Student: What surface does the binder cover on this carboxymuconolactone decarboxylase family protein from an unclassified Bacteriovorax?
Target: MEFIDQFESHYNYDCNYMRKLAKDAPEAFKAFVDFLPMGQVGKSLPTDILWTAKIAAMLTEDCGACVQLNITMALEAGVNKNLVKNIIKAPENLEDRYKQIYQFAKAVAANQDGHLELQKEISKNYTAEQVAELSIAISSTRIYPTIKRALGEFKSCQLFDFSFS
Starting minibinder: SELSLEEKKEVARRLQVEVKEISEALIRIIEEKVPDPEERLELITEVKFGSYMANLPLNAVINQN

Backbone model:
């Protein structure tokens, strides 16, 4: 499929799991493609808040390539490079508003104790629409590494050097 | 001169409407004119992936601060 090649080339992201889906289960692949817009939710959120949540949620997975993809997309969307670096390398140094979102997104994605208290704090600072969009954005990050693991297409990616260019 | 951020967002929103309309029209043509179910599925899936790809940069613009 031409668009798989375009996505892979543009993001420098291995899409062989998509090719396996398209070949082996084309109706399941269509359902996967129908799902992709779920990751584009977040119009009511400031862009830097949205991507802080998405990257923090992705960091709970064991997929360095997936983290790199989200870094690249966040930078393409105009998120400040130093913010993205801090999310990855020094989350303890995040400004309070980003740290709050970071902690919430990680706790929700990982089902950590304390996510209920974090949800209450988020609800004080964000509208119901914003919280709903956060819930979808966080959830959307989880499907890609899960599908890759299920298909045996999960390459170990020790990204000691995430790229921020 | 250059478009303002709000003008860029409006152009992006209009382009998203066009992407949707084109995609829906292509799907209707495929459903009407392509008799092989396996080929129909492949073509419809390609249209939907193309629509997603087209919307990536448009969403990036719309969501800028």
């Amino acid at each position: 499929m031409e668009f798989i090649d375009q996505f892979e080339s543009h993001y420098n992201y291995d899409c062989n799991y998509m090719r396996k889906l398209a070949k082996d289960a084309p109706e399941a692949f269509k359902a996967f493609v129908d799902f992709l817009p779920m990751g584009q939710v977040g119009k009511s959120l400031p862009t830097d808040i949205l991507w802080t949540a998405k990257i923090a949620a992705m960091l709970t997975e064991d997929c360095g390539a997936c983290v790199q993809l989200n870094i690249t997309m966040a930078l393409e969307a105009g998120v400040n490079k130093n913010l993205v670096k801090n999310i990855i390398k020094a989350p303890e140094n995040l400004e309070d508003r980003y740290k709050q979102i970071y902690q919430f997104a990680k706790a929700v994605a990982a089902n950590q104790d304390g996510h209920l208290e974090l949800q209450k704090e988020i609800s004080k600072n964000y509208t119901a629409e914003q919280v709903a969009e956060l819930s979808i954005a966080i959830s959307s990050t989880r499907i890609y590494p899960t599908i890759k693991r299920a298909l045996g297409e999960f390459k170990s990616c020790q990204l000691f050097d995430f790229s921020f260019s | 001169s250059e478009l303002s951020l709000e003008e860029k967002k409006e152009v992006a929103r209009r382009l998203q409407v066009e992407v949707k309309e084109i995609s829906e029209a292509l799907i209707r043509i495929i459903e009407e004119k392509v008799p092989d179910p396996e080929e129909r599925l492949e073509l419809i899936t390609e249209v939907k992936f193309g629509s997603y790809m087209a919307n990536l940069p448009l969403n990036a613009v719309i969501n800028q601060n």

Tutor: Its second helix lies across a hydrophobic patch around target Phe3, Phe7 and Val33, flanked by Lys30, Asp34 and Gln40. Every structure and outcome here is predicted, with no binding measurements involved. Each round mutates the parent, the best design so far.

Student: What does L41Q do?

Tutor: The modelled interaction gets much weaker. Binder Leu41 rests against target Pro26, Glu27 and Lys30. Glutamine loses Pro26, whose nonpolar ring probably prefers a hydrocarbon neighbour.

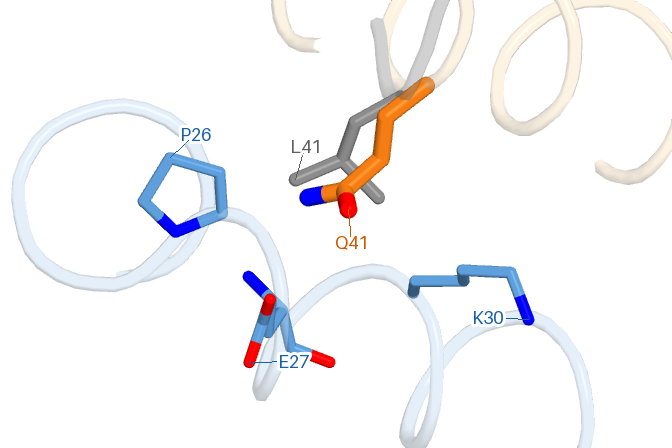
L41Q beside target Pro26, Glu27 and Lys30, with the old side chain gray, the new orange and the target blue. Dashes in these pictures mark polar contacts in a single prediction; some don't hold up in repeat predictions, and the text doesn't count them.

Student: And E46M, L56F, N59Y and Q64H together?

Tutor: They weaken the modelled interaction. Met46 loses target Met1, Phe56 trades target Tyr11 for Met73, and Tyr59 hydrogen-bonds to target Val41's backbone instead of Gln40. His64 stays peripheral. No mutation can be singled out.

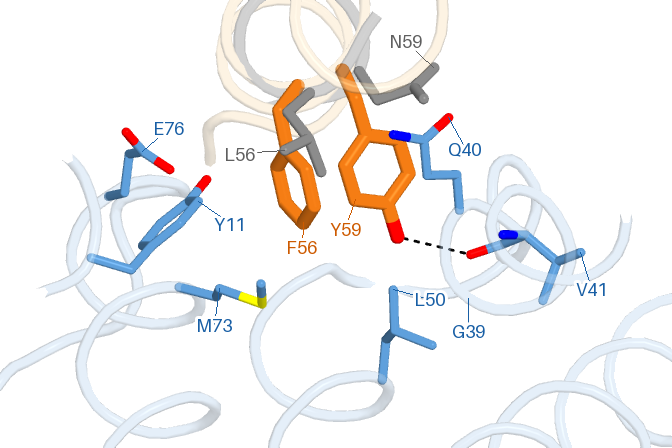
L56F and N59Y near target Tyr11, Gln40, Val41 and Met73.

Student: What about F49L?

Tutor: The modelled interaction gets weaker. Binder Phe49 reaches into the hydrophobic patch, touching Phe7, Met18, Phe29 and Val33. Leucine keeps only target Met1 and Phe3, apparently too small to fill the space.

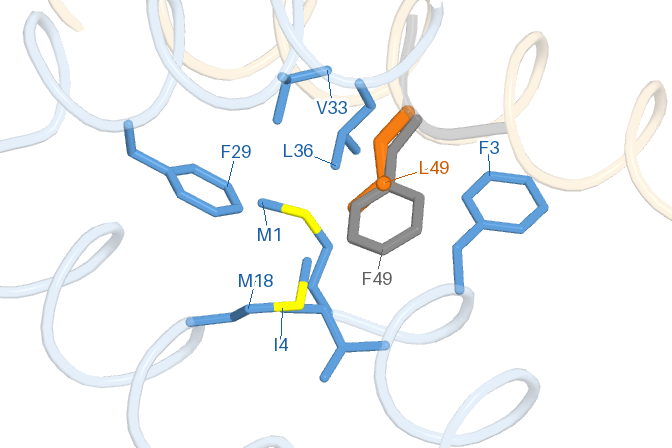
F49L among target Phe3, Met18, Phe29 and Val33.

Student: N63R?

Tutor: The modelled interaction gets stronger, so this becomes the parent. Binder Arg63 keeps asparagine's backbone hydrogen bond with target Thr47 and adds one to Gln40's backbone. Its long, hydrogen-donating side chain plausibly suits the exposed carbonyls there.

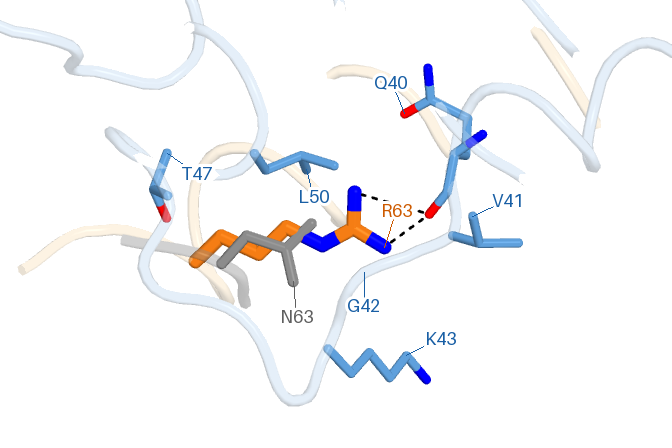
N63R near target Gln40 and Thr47.

Student: How does T45V fare?

Tutor: The modelled interaction is essentially unchanged, and the parent stays. Valine matches threonine's shape and touches the same target residues, Met1, Phe29, Lys30 and Val33, so the hydroxyl seems dispensable.

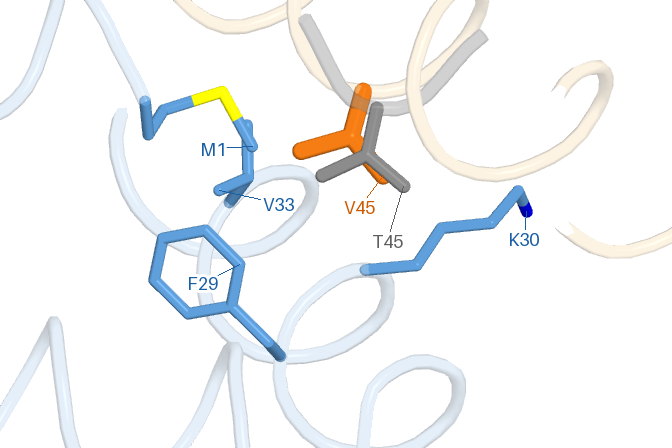
T45V against target Phe29, Lys30 and Val33.

Student: Suppose we combine K48H, M53L, N59Y and R63H.

Tutor: That makes the modelled interaction far weaker. Binder Lys48's salt bridge with target Asp34 becomes a hydrogen bond, Leu53 loses target Gln6, and His63 loses the bond to target Gln40's backbone. Tyr59 bonds to target Val41, but any individual effect is hidden.

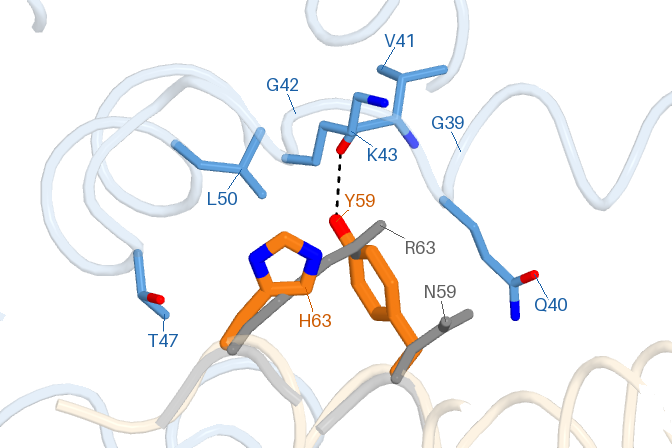
R63H and N59Y near target Gln40, Val41 and Thr47.

Student: What happens with Y52P?

Tutor: The modelled interaction weakens sharply, with no reliable placement of the binder. Its Tyr52 lies against target Leu36 and Pro37. Proline removes that aromatic ring and, lacking a backbone NH, probably distorts the helix.

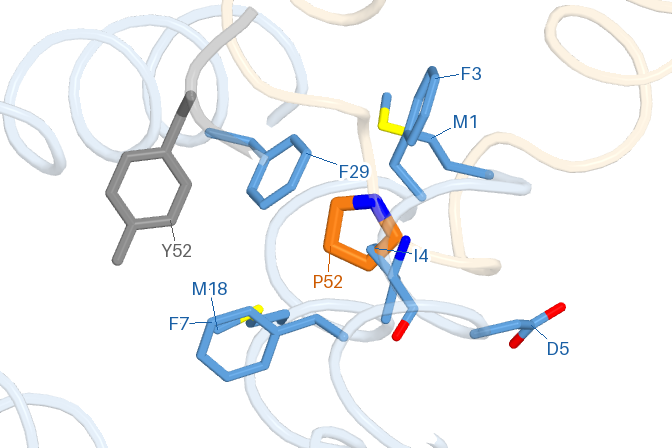
Y52P overlaid on the parent's pose, with target Phe3, Phe7 and Met18.

Student: And L41Q, Y52F, L56P and V61I?

Tutor: The modelled interaction is much weaker, and the binding position uncertain. L41Q is already costly alone, and proline replaces binder Leu56, which touches target Tyr11 and Gln40, within the helix. The effects of Y52F and V61I cannot be separated.

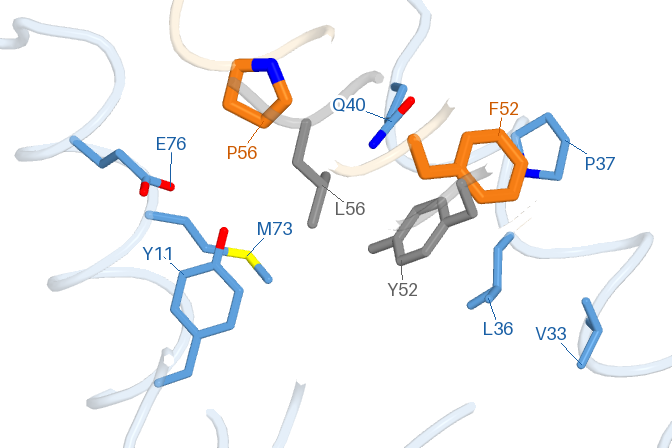
Y52F and L56P near target Tyr11, Leu36, Pro37 and Gln40.

Student: What of R13E, in the binder's first helix?

Tutor: It strengthens the modelled interaction and is carried forward. Arg13 has no steady target contact, while Glu13 just grazes target Lys43, so charge attraction may help. Binder Arg63 also gains a hydrogen bond to target Leu45's backbone.

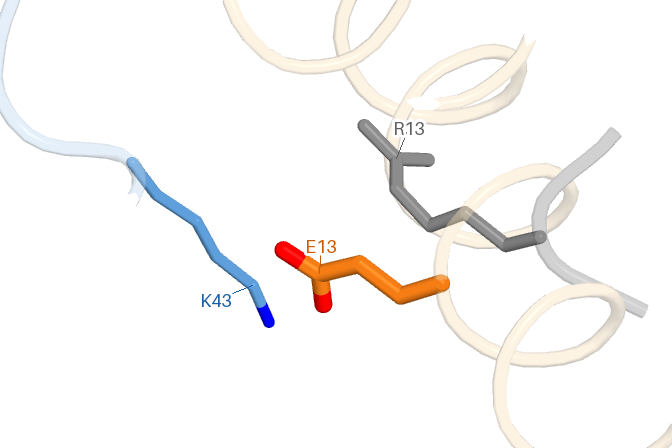
R13E near target Lys43.

Student: E46L?

Tutor: The modelled interaction gets weaker. Leucine keeps glutamate's contact with target Phe3 and adds Met1, but the binder loses hydrogen bonds from Asn59 to target Gln40 and Arg63 to target Leu45. Extra packing here may come at the other end's expense.

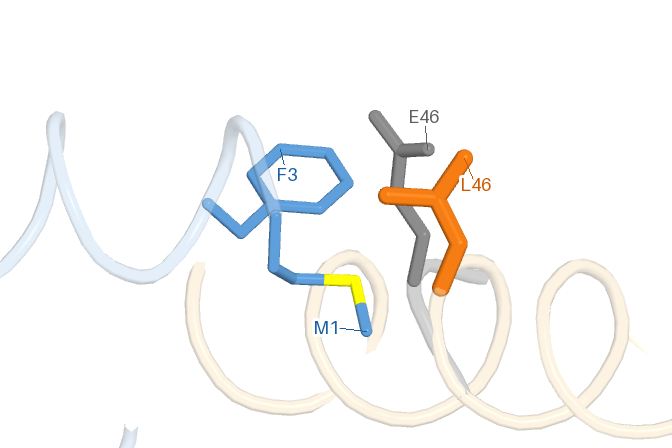
E46L beside target Met1 and Phe3.

Student: Does E38D matter?

Tutor: The modelled interaction holds about level, so the parent stays. Neither acidic side chain at binder position 38 steadily touches the target.

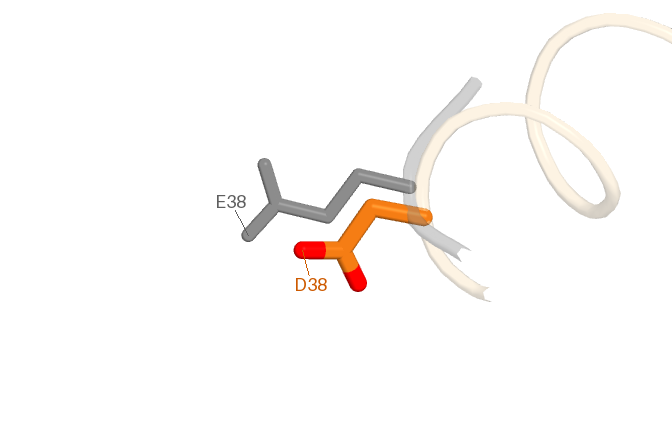
E38D, with no target residue close enough to draw.

Student: How about L41F, E46T, F49L and R63Y?

Tutor: The modelled interaction gets far weaker, without a dependable arrangement. F49L hurts alone, and the parent's Arg63, by now bonded to the backbone of target Gln40, Val41, Gly42 and Leu45, is gone too. Either could contribute, as could the other mutations.

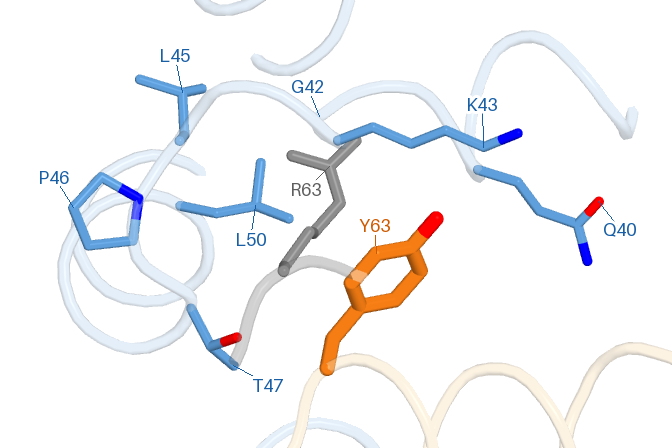
R63Y near target Gln40, Gly42 and Leu45.

Student: And L41E, F49Y, L56F and R63F?

Tutor: Again the modelled interaction is much weaker, with no trustworthy pose. Binder Glu41 would bring negative charge near target Glu27, and Phe63's side chain cannot donate arginine's hydrogen bonds. Both are plausible causes, but neither is isolated.

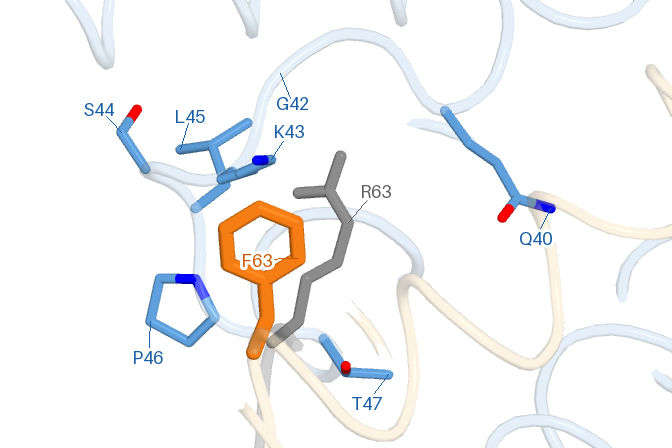
R63F overlaid on the parent's pose, near target Gln40, Gly42 and Leu45.

Student: What do L41I, I44V, E46S and K48E give?

Tutor: A far weaker modelled interaction, and no convincing complex. Binder Leu41, Ile44 and Lys48 all lean on target Lys30 in the parent. Reversing Lys48's charge would also turn attraction to target Asp34 into repulsion, a likely contributor.

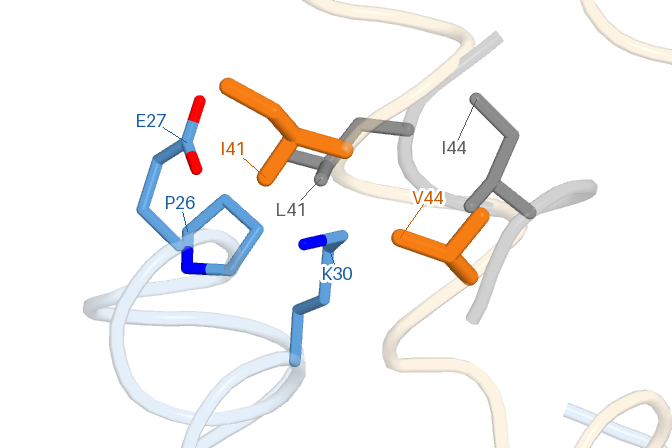
L41I and I44V overlaid on the parent's pose, near target Pro26, Glu27 and Lys30.

Student: What about L41I, Y52F, L56R and R63N?

Tutor: The modelled interaction weakens greatly, and the binder shifts. Its Ile41 loses target Lys30, Phe52 loses target Pro37, and Asn63 keeps only a backbone bond with target Thr47. Arg56 gains a hydrogen bond to target Tyr11, which evidently cannot rescue the combination.

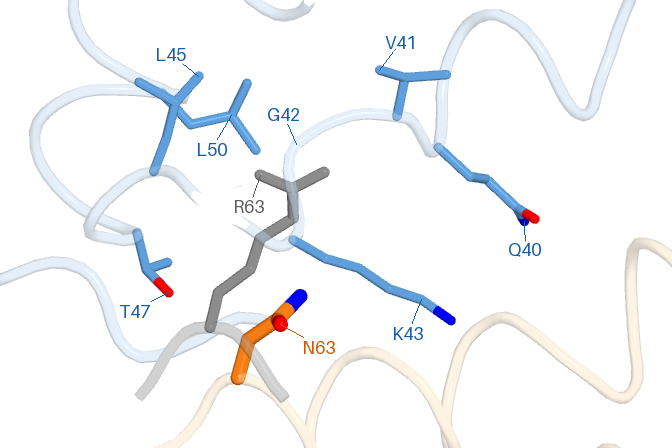
R63N near target Gln40, Val41, Leu45 and Thr47.

Student: T45E?

Tutor: The modelled interaction gets much weaker. Binder Glu45 hydrogen-bonds to target Lys30's backbone but loses threonine's contact with Val33. Since valine is tolerated, this spot beside target Phe29 probably wants something compact and uncharged.

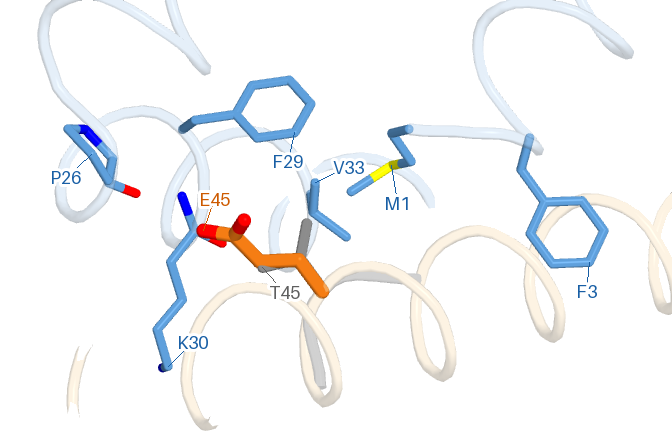
T45E against target Phe29, Lys30 and Val33.

Student: And K48H by itself?

Tutor: It leaves the modelled interaction far weaker and the binder's position unresolved. Histidine is shorter and mostly neutral, so the salt bridge with target Asp34 seems important, despite binder Lys48 sitting near the like-charged target Lys30.

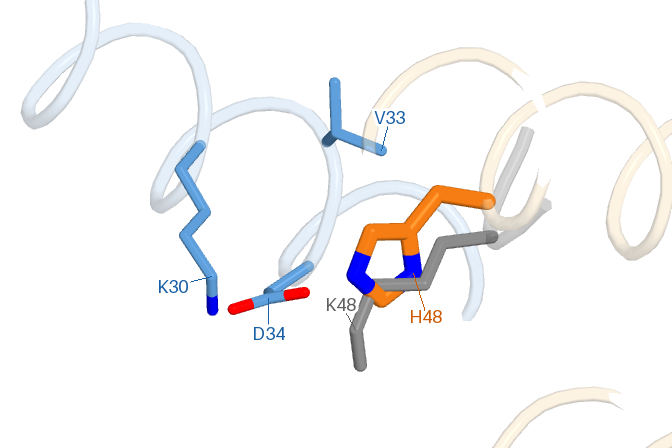
K48H near target Lys30 and Asp34.

Student: What comes of E38D, T45V, F49W and N59D?

Tutor: The modelled interaction gets stronger, and all are carried forward. Binder Trp49 keeps phenylalanine's contacts with target Phe3, Phe7, Val33 and Leu36 and adds Met18. Asp59 rests against target Gln40, where asparagine hydrogen-bonded. E38D and T45V change little alone, which points toward F49W or N59D without separating them.

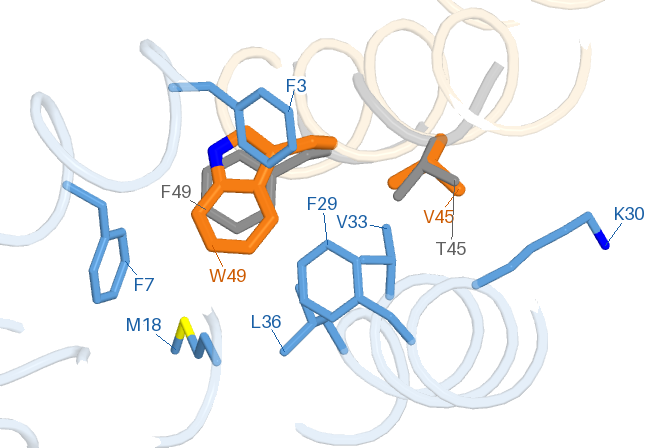
F49W and T45V among target Phe7, Met18, Val33 and Leu36.

Student: D59Q?

Tutor: The modelled interaction gets weaker. Binder Asp59 sits against target Gln40, whereas glutamine only brushes Gln40 and Gly42. Either the extra length or the lost charge could be responsible.

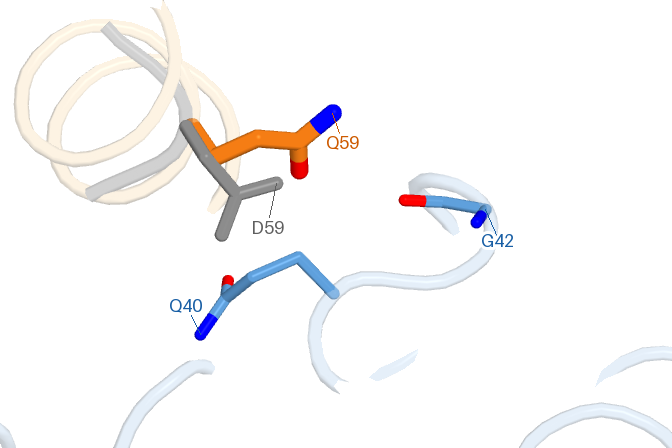
D59Q near target Gln40 and Gly42.

Student: Which design comes out best?

Tutor: The one carrying R13E, E38D, T45V, F49W, N59D and N63R, with a confidently placed interface and a far stronger modelled interaction than the start: SELSLEEKKEVAERLQVEVKEISEALIRIIEEKVPDPDERLELIVEVKWGSYMANLPLDAVIRQN

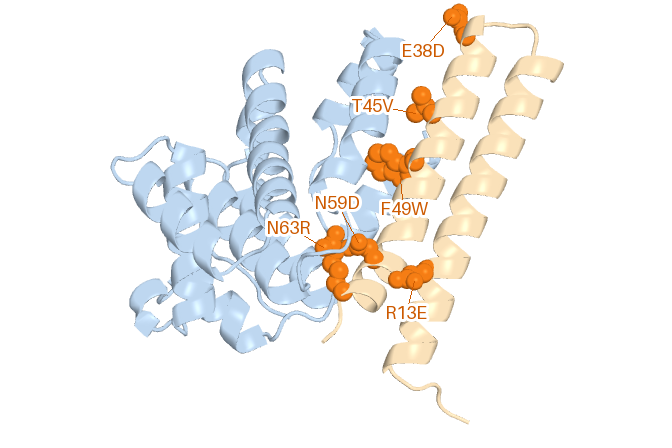
The final complex, target pale blue and binder pale orange, with side chains that differ from the start as orange spheres.

Student: So what does this target want from a binder?

Tutor: The predictions favor an unbroken helix with a large aromatic at binder position 49, filling the target's hydrophobic patch. Around it, they favor Leu41 against target Pro26, threonine or valine at 45 against target Val33, and Tyr52 on target Leu36 and Pro37. The polar anchors are binder Lys48, paired with target Asp34, and Arg63, bonding to the target backbone from Gln40 to Leu45. Glutamate at binder position 13 and aspartate over glutamine at 59 are also favored. They argue against proline in this helix, glutamine at 41, glutamate at 45, leucine at 46 or 49, and histidine at 48.